# Reshaping a minibinder on the edge of a leucine-rich repeat domain

The surface covered by this binder lay near the N-terminus of a leucine-rich repeat (LRR) domain protein from the Cannabaceae. It comprised a long, largely hydrophobic loop, a short helix and a beta strand available for pairing, with glutamates off to one side. The binder was a miniprotein of 94 residues.

Target sequence: MLHIGGQIPTFTRLTDEPLKHIKYLPNSTYIHLYQAYDGEQQHFEEDGFQTLKELLLGKLDGLKVVKIDRGALQLLEEFEVEDCLLMQEIPSNIEQLPSLKSLQIKDMPREFMAGLQPNTGSNYSKIKHITSVAIQ

Starting binder: QNSVDILYVIVIKHKGKLYLVIVMKQGNLLMVLAVIQDDDGDDDPSPLKIIAAASDEDEDDDEFDVIEELLREAFPDDPEIAELVISLLRRRRR

Modelled complex:
Amino acid sequence: MLHIGGQIPTFTRLTDEPLKHIKYLPNSTYIHLYQAYDGEQQHFEEDGFQTLKELLLGKLDGLKVVKIDRGALQLLEEFEVEDCLLMQEIPSNIEQLPSLKSLQIKDMPREFMAGLQPNTGSNYSKIKHITSVAIQ
Amino acid sequence: QNSVDILYVIVIKHKGKLYLVIVMKQGNLLMVLAVIQDDDGDDDPSPLKIIAAASDEDEDDDEFDVIEELLREAFPDDPEIAELVISLLRRRRR
Repeated sequence: MLHIGGQIPTFTRLTDEPLKHIKYLPNSTYIHLYQAYDGEQQHFEEDGFQTLKELLLGKLDGLKVVKIDRGALQLLEEFEVEDCLLMQEIPSNIEQLPSLKSLQIKDMPREFMAGLQPNTGSNYSKIKHITSVAIQ
Repeated sequence: QNSVDILYVIVIKHKGKLYLVIVMKQGNLLMVLAVIQDDDGDDDPSPLKIIAAASDEDEDDDEFDVIEELLREAFPDDPEIAELVISLLRRRRR
């Protein structure tokens, strides 16, 4: 019998905020969101997702902003964003993620890519410390 | 002492349906749990259900191979979902 937090989990309207219900699952290590969220903002709340090591956000057609609060994603080692065509900037506070060592960026908008160019990109300083950055 | 580890959480939209797929492990037991919803805005609660499980006791089996087989068992009438999930998980192993 599966009991998480003493109750059987139930889910309502996954399109609105899928991570709202997932954040309380114990020991989540890998989360991949692919074509599954229609909202404009994905918010990783303060101190959330303490065990998460890998996050993939792919083909989220409405996503414009990823907001990362203080203390969230402290063990995140890899972040991948792919084909989120309305997302024009790398997440704020990404430079403050203490465990992040791999950033994978694929098929993102021109403005997003331009902001990450060495020497000319306005957001390059936020990623220059990351060990492995792959931009395609 | 049999803590639960959530190995993978995948949320996918495919052909007008939403799939939450969770691969979890407790001891040697691997489980696939799923919620499947139409994406048309129905507010009815959907429980998370175990839809496939297998024991990974055989030292000759790669754990990931067991997970792939389990995902195919979980979605026998929709092999496209199983293969999409498997492909997402394999991106990390290449």

At the start, the binder's first strand paired with the target's strand from Tyr30 to Tyr34. Its second and third strands covered target Phe11 and Leu14, and its arginine-rich tail reached the glutamates.

All structures and outcomes here came from a predictive model, and nothing was measured in the lab. A script chose the mutations. Each variant was compared with the parent sequence, the best design up to that point, and replaced it only if computed binding went up.

## The long loop and the binder's tail

The first variant changed binder Pro45 to Thr, and computed binding held steady. The loop proline had only grazed target Thr10, Phe11 and Thr12, while threonine rested against Thr10. This peripheral spot apparently accepted either residue.

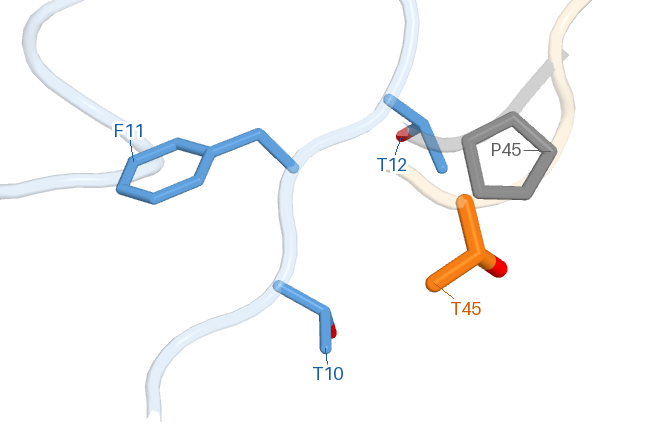
Pro45 to Thr beside target Thr10, Phe11 and Thr12, with the old side chain gray, the new one orange and target residues blue. Each close-up shows one of several predicted models, with close polar atoms joined by dashes; the text goes by what most predictions agree on, which may be fewer bonds.

With Leu89 to Ser and Arg91 to Leu together, computed binding went down, and the model could not place the binder reliably. Leu89, in the binder's second helix, had brushed target His32. Arg91, in the tail, had formed salt bridges with target Glu80 and Glu82 while lying near the like-charged Lys106. Either loss could have been responsible.

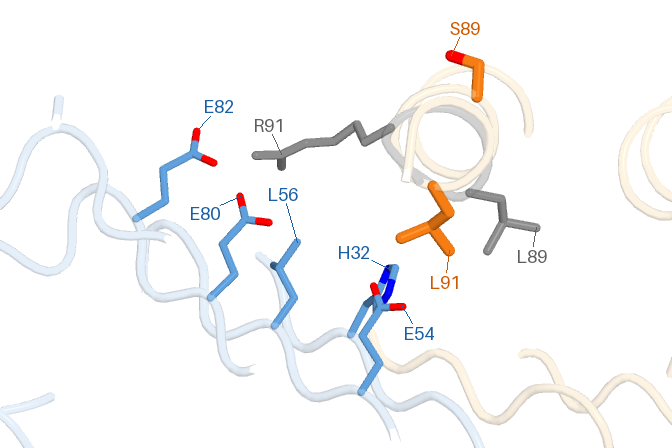
Leu89 to Ser and Arg91 to Leu, laid onto the parent's pose near target His32, Glu80 and Glu82.

Shortening Gln37 to Asn in the binder's third strand lowered computed binding and left the pose uncertain. Glutamine had hydrogen-bonded to the backbone of target Phe11 and Leu14 and leaned on Leu14. Asparagine carries the same amide on a shorter stalk, which may have left a polar group beside this greasy patch without suitable partners.

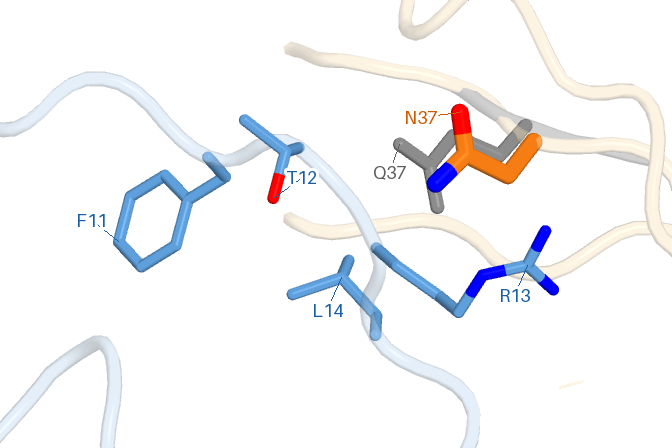
Gln37 to Asn near target Phe11 and Leu14.

## The paired strand and the hydrophobic patch

Leu7 to Gln, in the binder's first strand, sent computed binding up and gave a new parent sequence. Both residues only skimmed target Thr29 and Tyr30. Elsewhere, binder Ile22 reached target Leu25, and binder Arg92 gained contact with target Tyr30 while losing its salt bridge to Glu78. A polar residue may suit this edge, but the contacts offered no clear explanation.

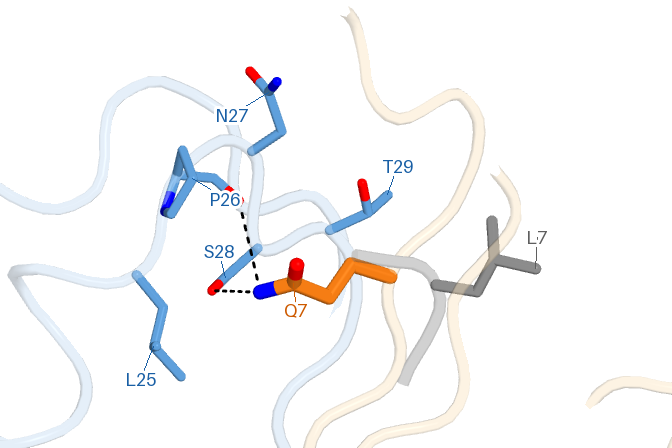
Leu7 to Gln beside the target loop from Leu25 to Thr29.

Next came Lys13 to Tyr with Asp43 to Leu, and computed binding fell sharply, with no dependable pose. Binder Lys13 had paired its backbone with target Tyr34, touched Gln35 and formed a salt bridge with Asp38. Binder Asp43 had formed another with target Arg13. Removing both charge pairs was a plausible cause, though their separate costs stayed unknown.

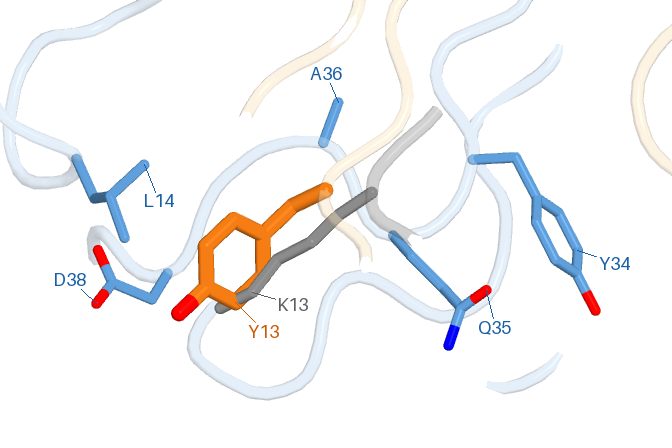
Lys13 to Tyr near target Tyr34, Gln35 and Asp38.

A variant combining Tyr8 to Phe, Leu48 to Phe and Arg92 to Lys took computed binding far down, and its placement was unresolved. Binder Tyr8 had rested on target Tyr30, and Leu48 on target Pro9 and Phe11. Arg92 had hydrogen-bonded to target Tyr30 and formed a salt bridge with Glu54. A ring at 48 might crowd the loop, and lysine offers fewer hydrogen bonds than arginine, but neither idea was tested alone.

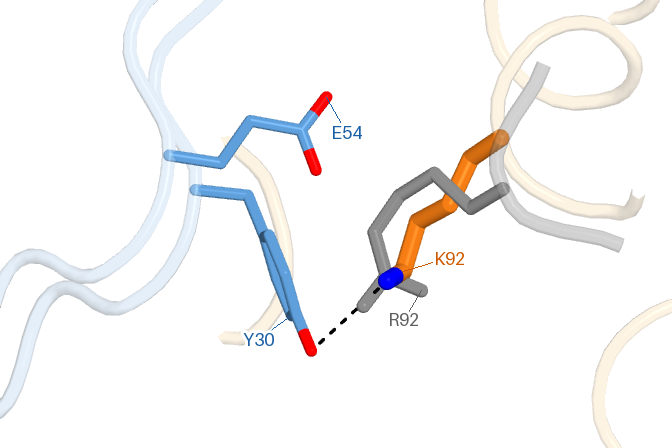
Arg92 to Lys beside target Tyr30 and Glu54.

Computed binding dropped when binder Leu48 was changed to Ile. Isoleucine kept contact with target Phe11 and reached Ile8, but lost leucine's side-chain contact and backbone hydrogen bond with Pro9. The backbone bond from binder Ser46 to target Phe11 also disappeared. In this sequence, the two loops seemed to fit together less closely.

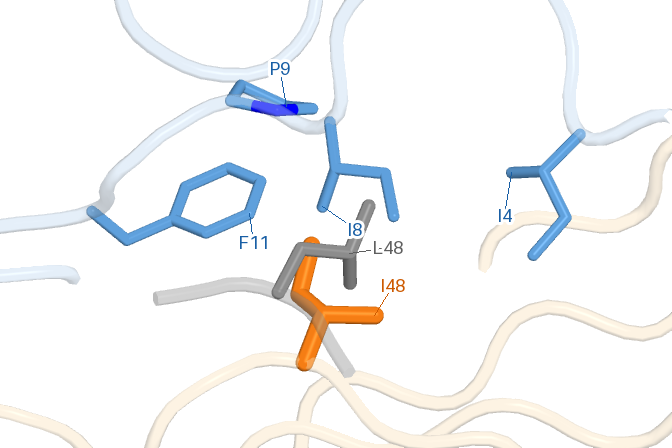
Leu48 to Ile among target Ile4, Ile8, Pro9 and Phe11.

Leu18 to Tyr, in the binder's second strand, left computed binding about level. Tyrosine touched the same target residues as leucine: Leu14, Thr15 and Ala36. The site seemed to have room for a ring without rewarding it.

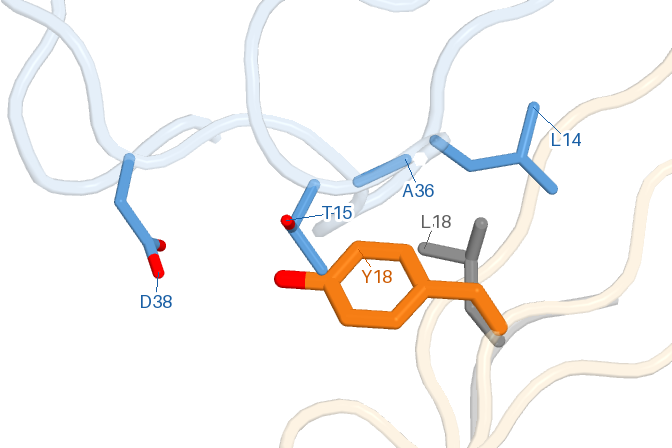
Leu18 to Tyr against target Leu14, Thr15 and Ala36.

## The second helix and the sheet beside it

Pairing Tyr8 to Phe with Leu88 to Phe made little difference to computed binding. Binder Phe8 still lay on target Tyr30, so the hydroxyl looked dispensable here. In the helix, Phe88 added target His32 and Leu56 to leucine's contact with Tyr34. Meanwhile, binder Met24 and Met31 lost touch with target Ile4 and Leu2, respectively, perhaps offsetting any gain.

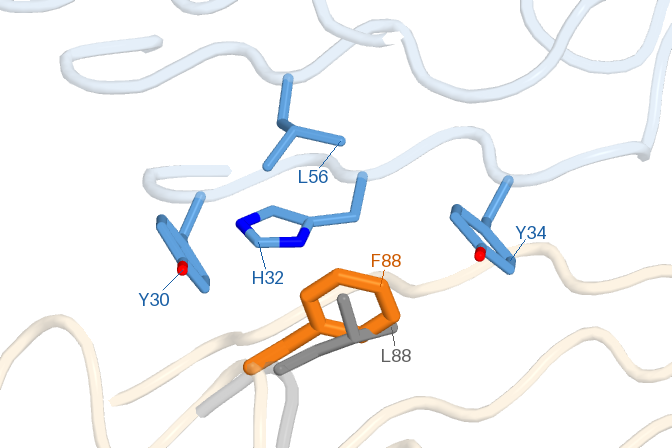
Leu88 to Phe near target Tyr30, His32, Tyr34 and Leu56.

After Leu84 to Tyr in the same helix, computed binding was essentially unchanged. Leucine had made no lasting contact with the target, and tyrosine merely grazed its Tyr34 and Leu56. Binder Arg91 lost its salt bridge with target Glu82 but also escaped Lys106. Position 84 appeared too distant to contribute much.

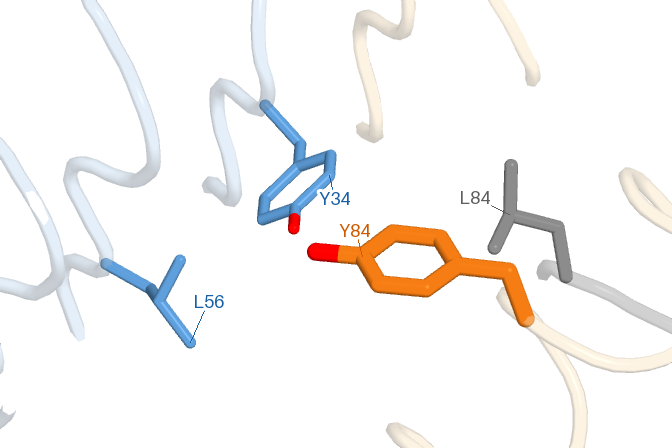
Leu84 to Tyr near target Tyr34 and Leu56.

Val9 to Ala, Asp44 to Ser and Arg91 to Glu together brought computed binding down. Binder Ala9 preserved the strand pairing and contact with target Ile22, but no longer reached Ile31. Position 44 stayed marginal. Glu91 put a negative charge beside target Glu80 and Glu82, where arginine had formed salt bridges. Thinner packing and repulsion were both credible causes.

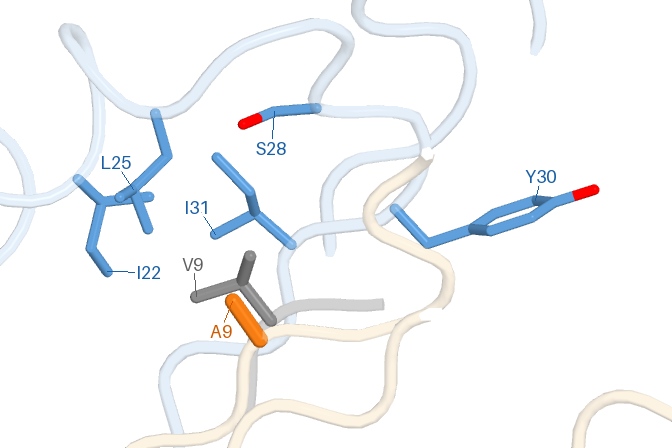
Val9 to Ala near target Ile22, Tyr30 and Ile31.

Trimming Leu20 to Val in the binder's second strand also reduced computed binding. Leucine had spanned target Phe11 and Leu14, whereas valine reached only Leu14. Nearby, binder Gln37 lost its hydrogen bond to the Phe11 backbone. The patch probably needed the longer side chain to stay covered.

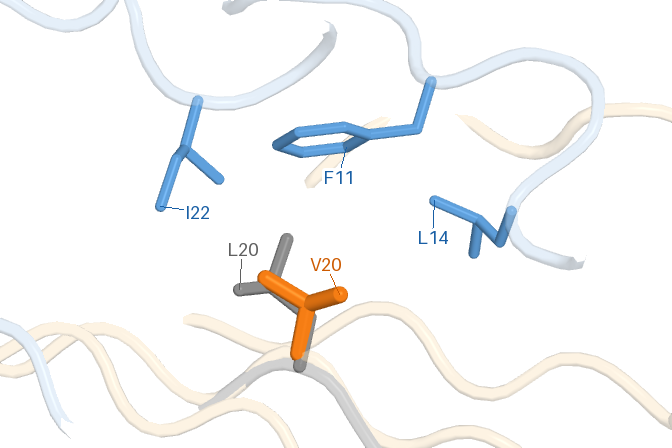
Leu20 to Val beside target Phe11, Leu14 and Ile22.

## The strand's flanks and the acidic rim

With Asp5 to Gly, Ile12 to Val and Leu48 to Ile, computed binding went up, and all three passed into the parent sequence. Binder position 5 made no steady contact before or after. Val12 settled against target Tyr34, which isoleucine had only brushed, and binder Leu88 gained a backbone hydrogen bond to target Tyr30. This time Ile48 kept its backbone bond to target Pro9 and its contacts with Pro9 and Phe11. Its earlier cost therefore seemed to depend on context, and no single mutation could claim the gain.

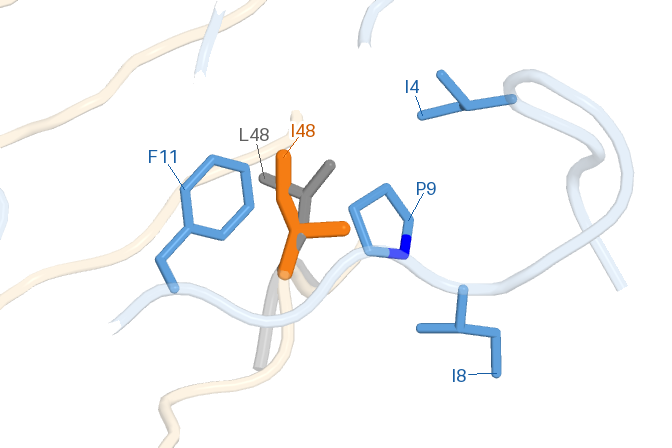
Leu48 to Ile near target Ile8, Pro9 and Phe11.

Leu89 to Lys with Arg91 to Tyr produced a steep fall in computed binding and no trustworthy pose. Binder Leu89 had been lying against target Tyr30. Arg91 had touched target His32 and Leu56 as well as pairing with Glu80 and Glu82. The variant put a charge at a hydrophobic contact and a ring in place of the salt bridges, and either might have been disruptive.

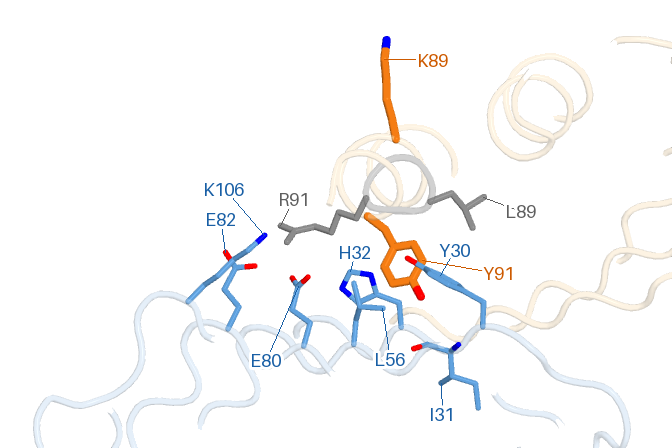
Leu89 to Lys and Arg91 to Tyr, laid onto the parent's pose near target Tyr30, His32, Glu80 and Glu82.

Arg91 to Leu on its own raised computed binding and was carried forward. Leucine made no steady target contact, but the tail rearranged. Binder Arg90 took up a salt bridge with target Glu80 and touched Leu56, Leu89 gained a backbone hydrogen bond to target Tyr30, and Arg92 let go of Tyr30 and Glu54. Arg91 was thus replaceable here, perhaps because its neighbor could stand in. That cast suspicion on position 89 in both earlier pairs, although their parents differed.

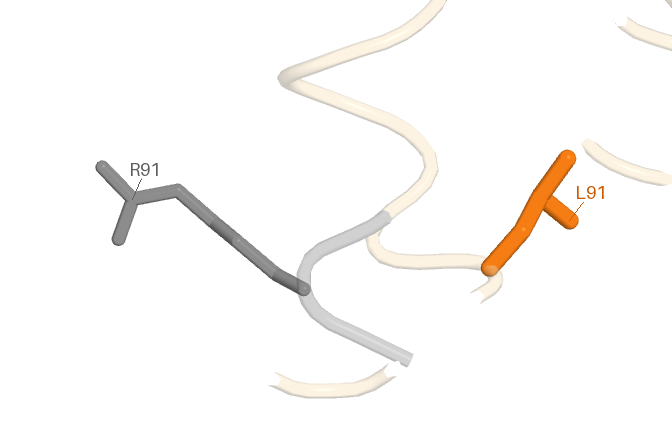
Arg91 to Leu, with the old binder laid onto the new pose and no target residue close enough to draw.

Computed binding rose with Ile6 to Gly and Val9 to Ile, and this variant became the parent sequence. Binder Ile9 kept valine's strand pairing and contacts with target Ile22 and Ile31, possibly filling that space better. Gly6 only skimmed target Asn27 and Thr29, where isoleucine had by then made no steady contact. Beside it, new backbone hydrogen bonds joined binder Gly5 to target Thr29 and binder Gln7 to target Asn27 and Tyr30. Glycine's flexibility may have let the pairing extend, but the two effects were not separated.

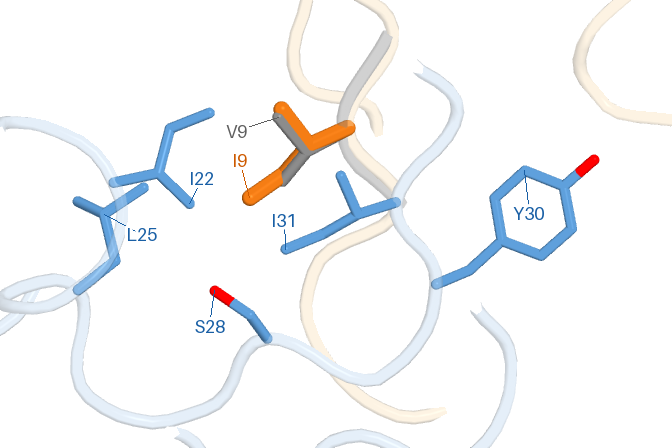
Val9 to Ile near target Ile22, Tyr30 and Ile31.

## Backbone contacts around the interface

Gln7 to Leu together with Leu33 to Arg drove computed binding far down, and the model found no convincing pose. Binder Gln7 had lain against target Asn27 and paired its backbone with Asn27, Thr29 and Tyr30. Binder Leu33, in the third strand, had touched target Ile4. The variant reversed an earlier gain and placed a charge against a hydrophobic residue, so both mutations were suspect.

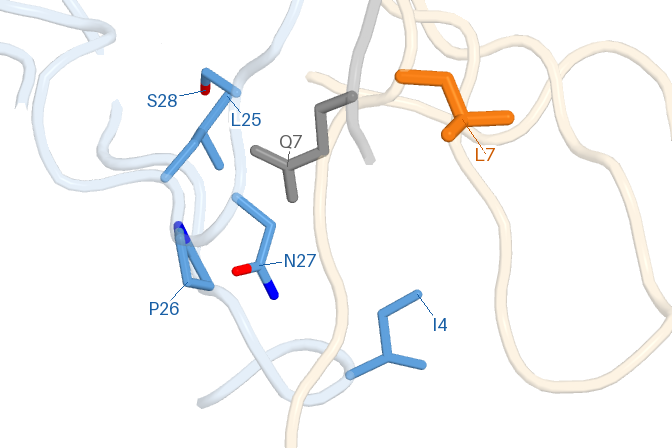
Gln7 to Leu beside target Pro26, Asn27 and Ser28.

Leu88 to Phe, now tried alone, cut computed binding heavily. The ring still touched target His32 and Tyr34, but leucine's backbone hydrogen bonds to Tyr30 and His32 vanished, as did the one from binder Leu89 to Tyr30. Phenylalanine had been tolerated alongside Phe8 before those bonds existed. Once the helix sat this snugly, the extra bulk probably displaced it.

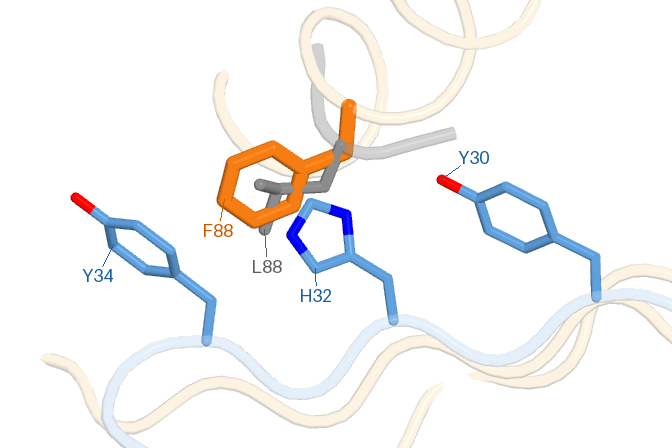
Leu88 to Phe against target Tyr30, His32 and Tyr34.

Gln37 to Val left computed binding much where it was. Valine gave up the hydrogen bonds to the backbone of target Phe11 and Leu14 and only grazed Thr15. Salt bridges from binder Lys13 to target Asp38 and from binder Arg90 to target Glu82 may have compensated. Glutamine's bonds were evidently not essential in this parent, so the earlier asparagine result may have reflected a poorly placed amide or the different background.

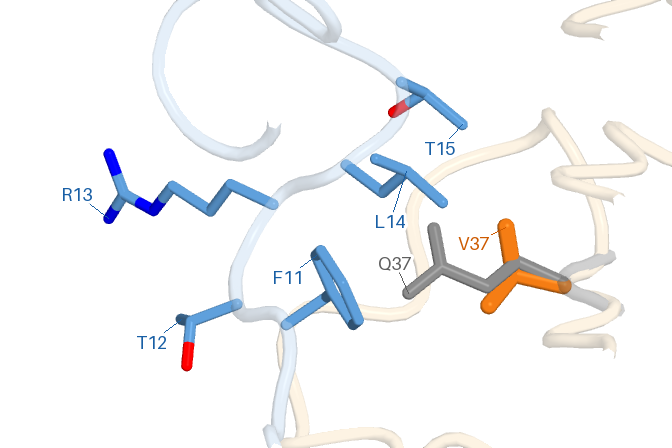
Gln37 to Val near target Phe11, Leu14 and Thr15.

## The interface as a whole

The best design was the parent sequence formed by Ile6 to Gly and Val9 to Ile. It also carried Asp5 to Gly, Leu7 to Gln, Ile12 to Val, Leu48 to Ile and Arg91 to Leu. Its computed binding was far above that of the starting binder, and its interface was predicted with confidence.

Final binder: QNSVGGQYIIVVKHKGKLYLVIVMKQGNLLMVLAVIQDDDGDDDPSPIKIIAAASDEDEDDDEFDVIEELLREAFPDDPEIAELVISLLRLRRR

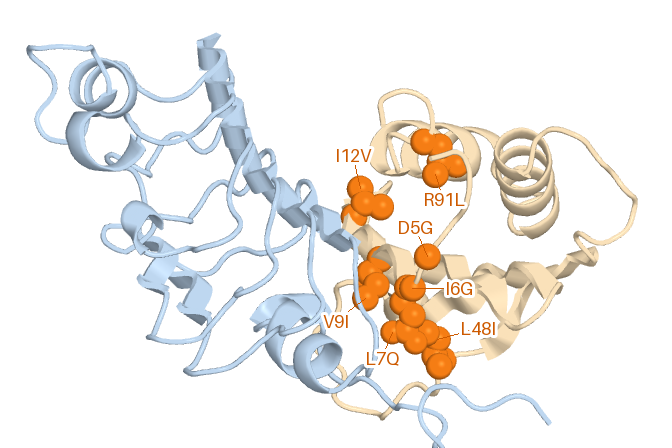
The final complex, with the target pale blue, the binder pale orange and side chains that differ from the start as orange spheres.

The predictions favored a binder strand paired along target Asn27 to Tyr34. That strand did best with glycines leading into it, glutamine at 7, an aromatic ring at 8 and branched hydrophobic residues at 9, 11 and 12, though several of these choices were tested only in combination and 11 was never varied. On the hydrophobic patch, the predictions favored leucine at binder position 20 over target Phe11 and Leu14, and an aliphatic residue at 48 that preserved the backbone bond to target Pro9. In the helix they favored leucines at 88 and 89, close to target Tyr30 and His32, followed by a tail arginine able to reach target Glu80.

Binder positions 18, 45 and 84 tolerated the substitutions tried. The models argued against shortening position 20, using asparagine at 37 or enlarging 88 in a closely seated helix. Evidence from combined mutations also suggested avoiding alanine at 9, polar residues at 89, arginine at 33, a negative charge facing the target's glutamates, and the joint loss of the charges at 13 and 43.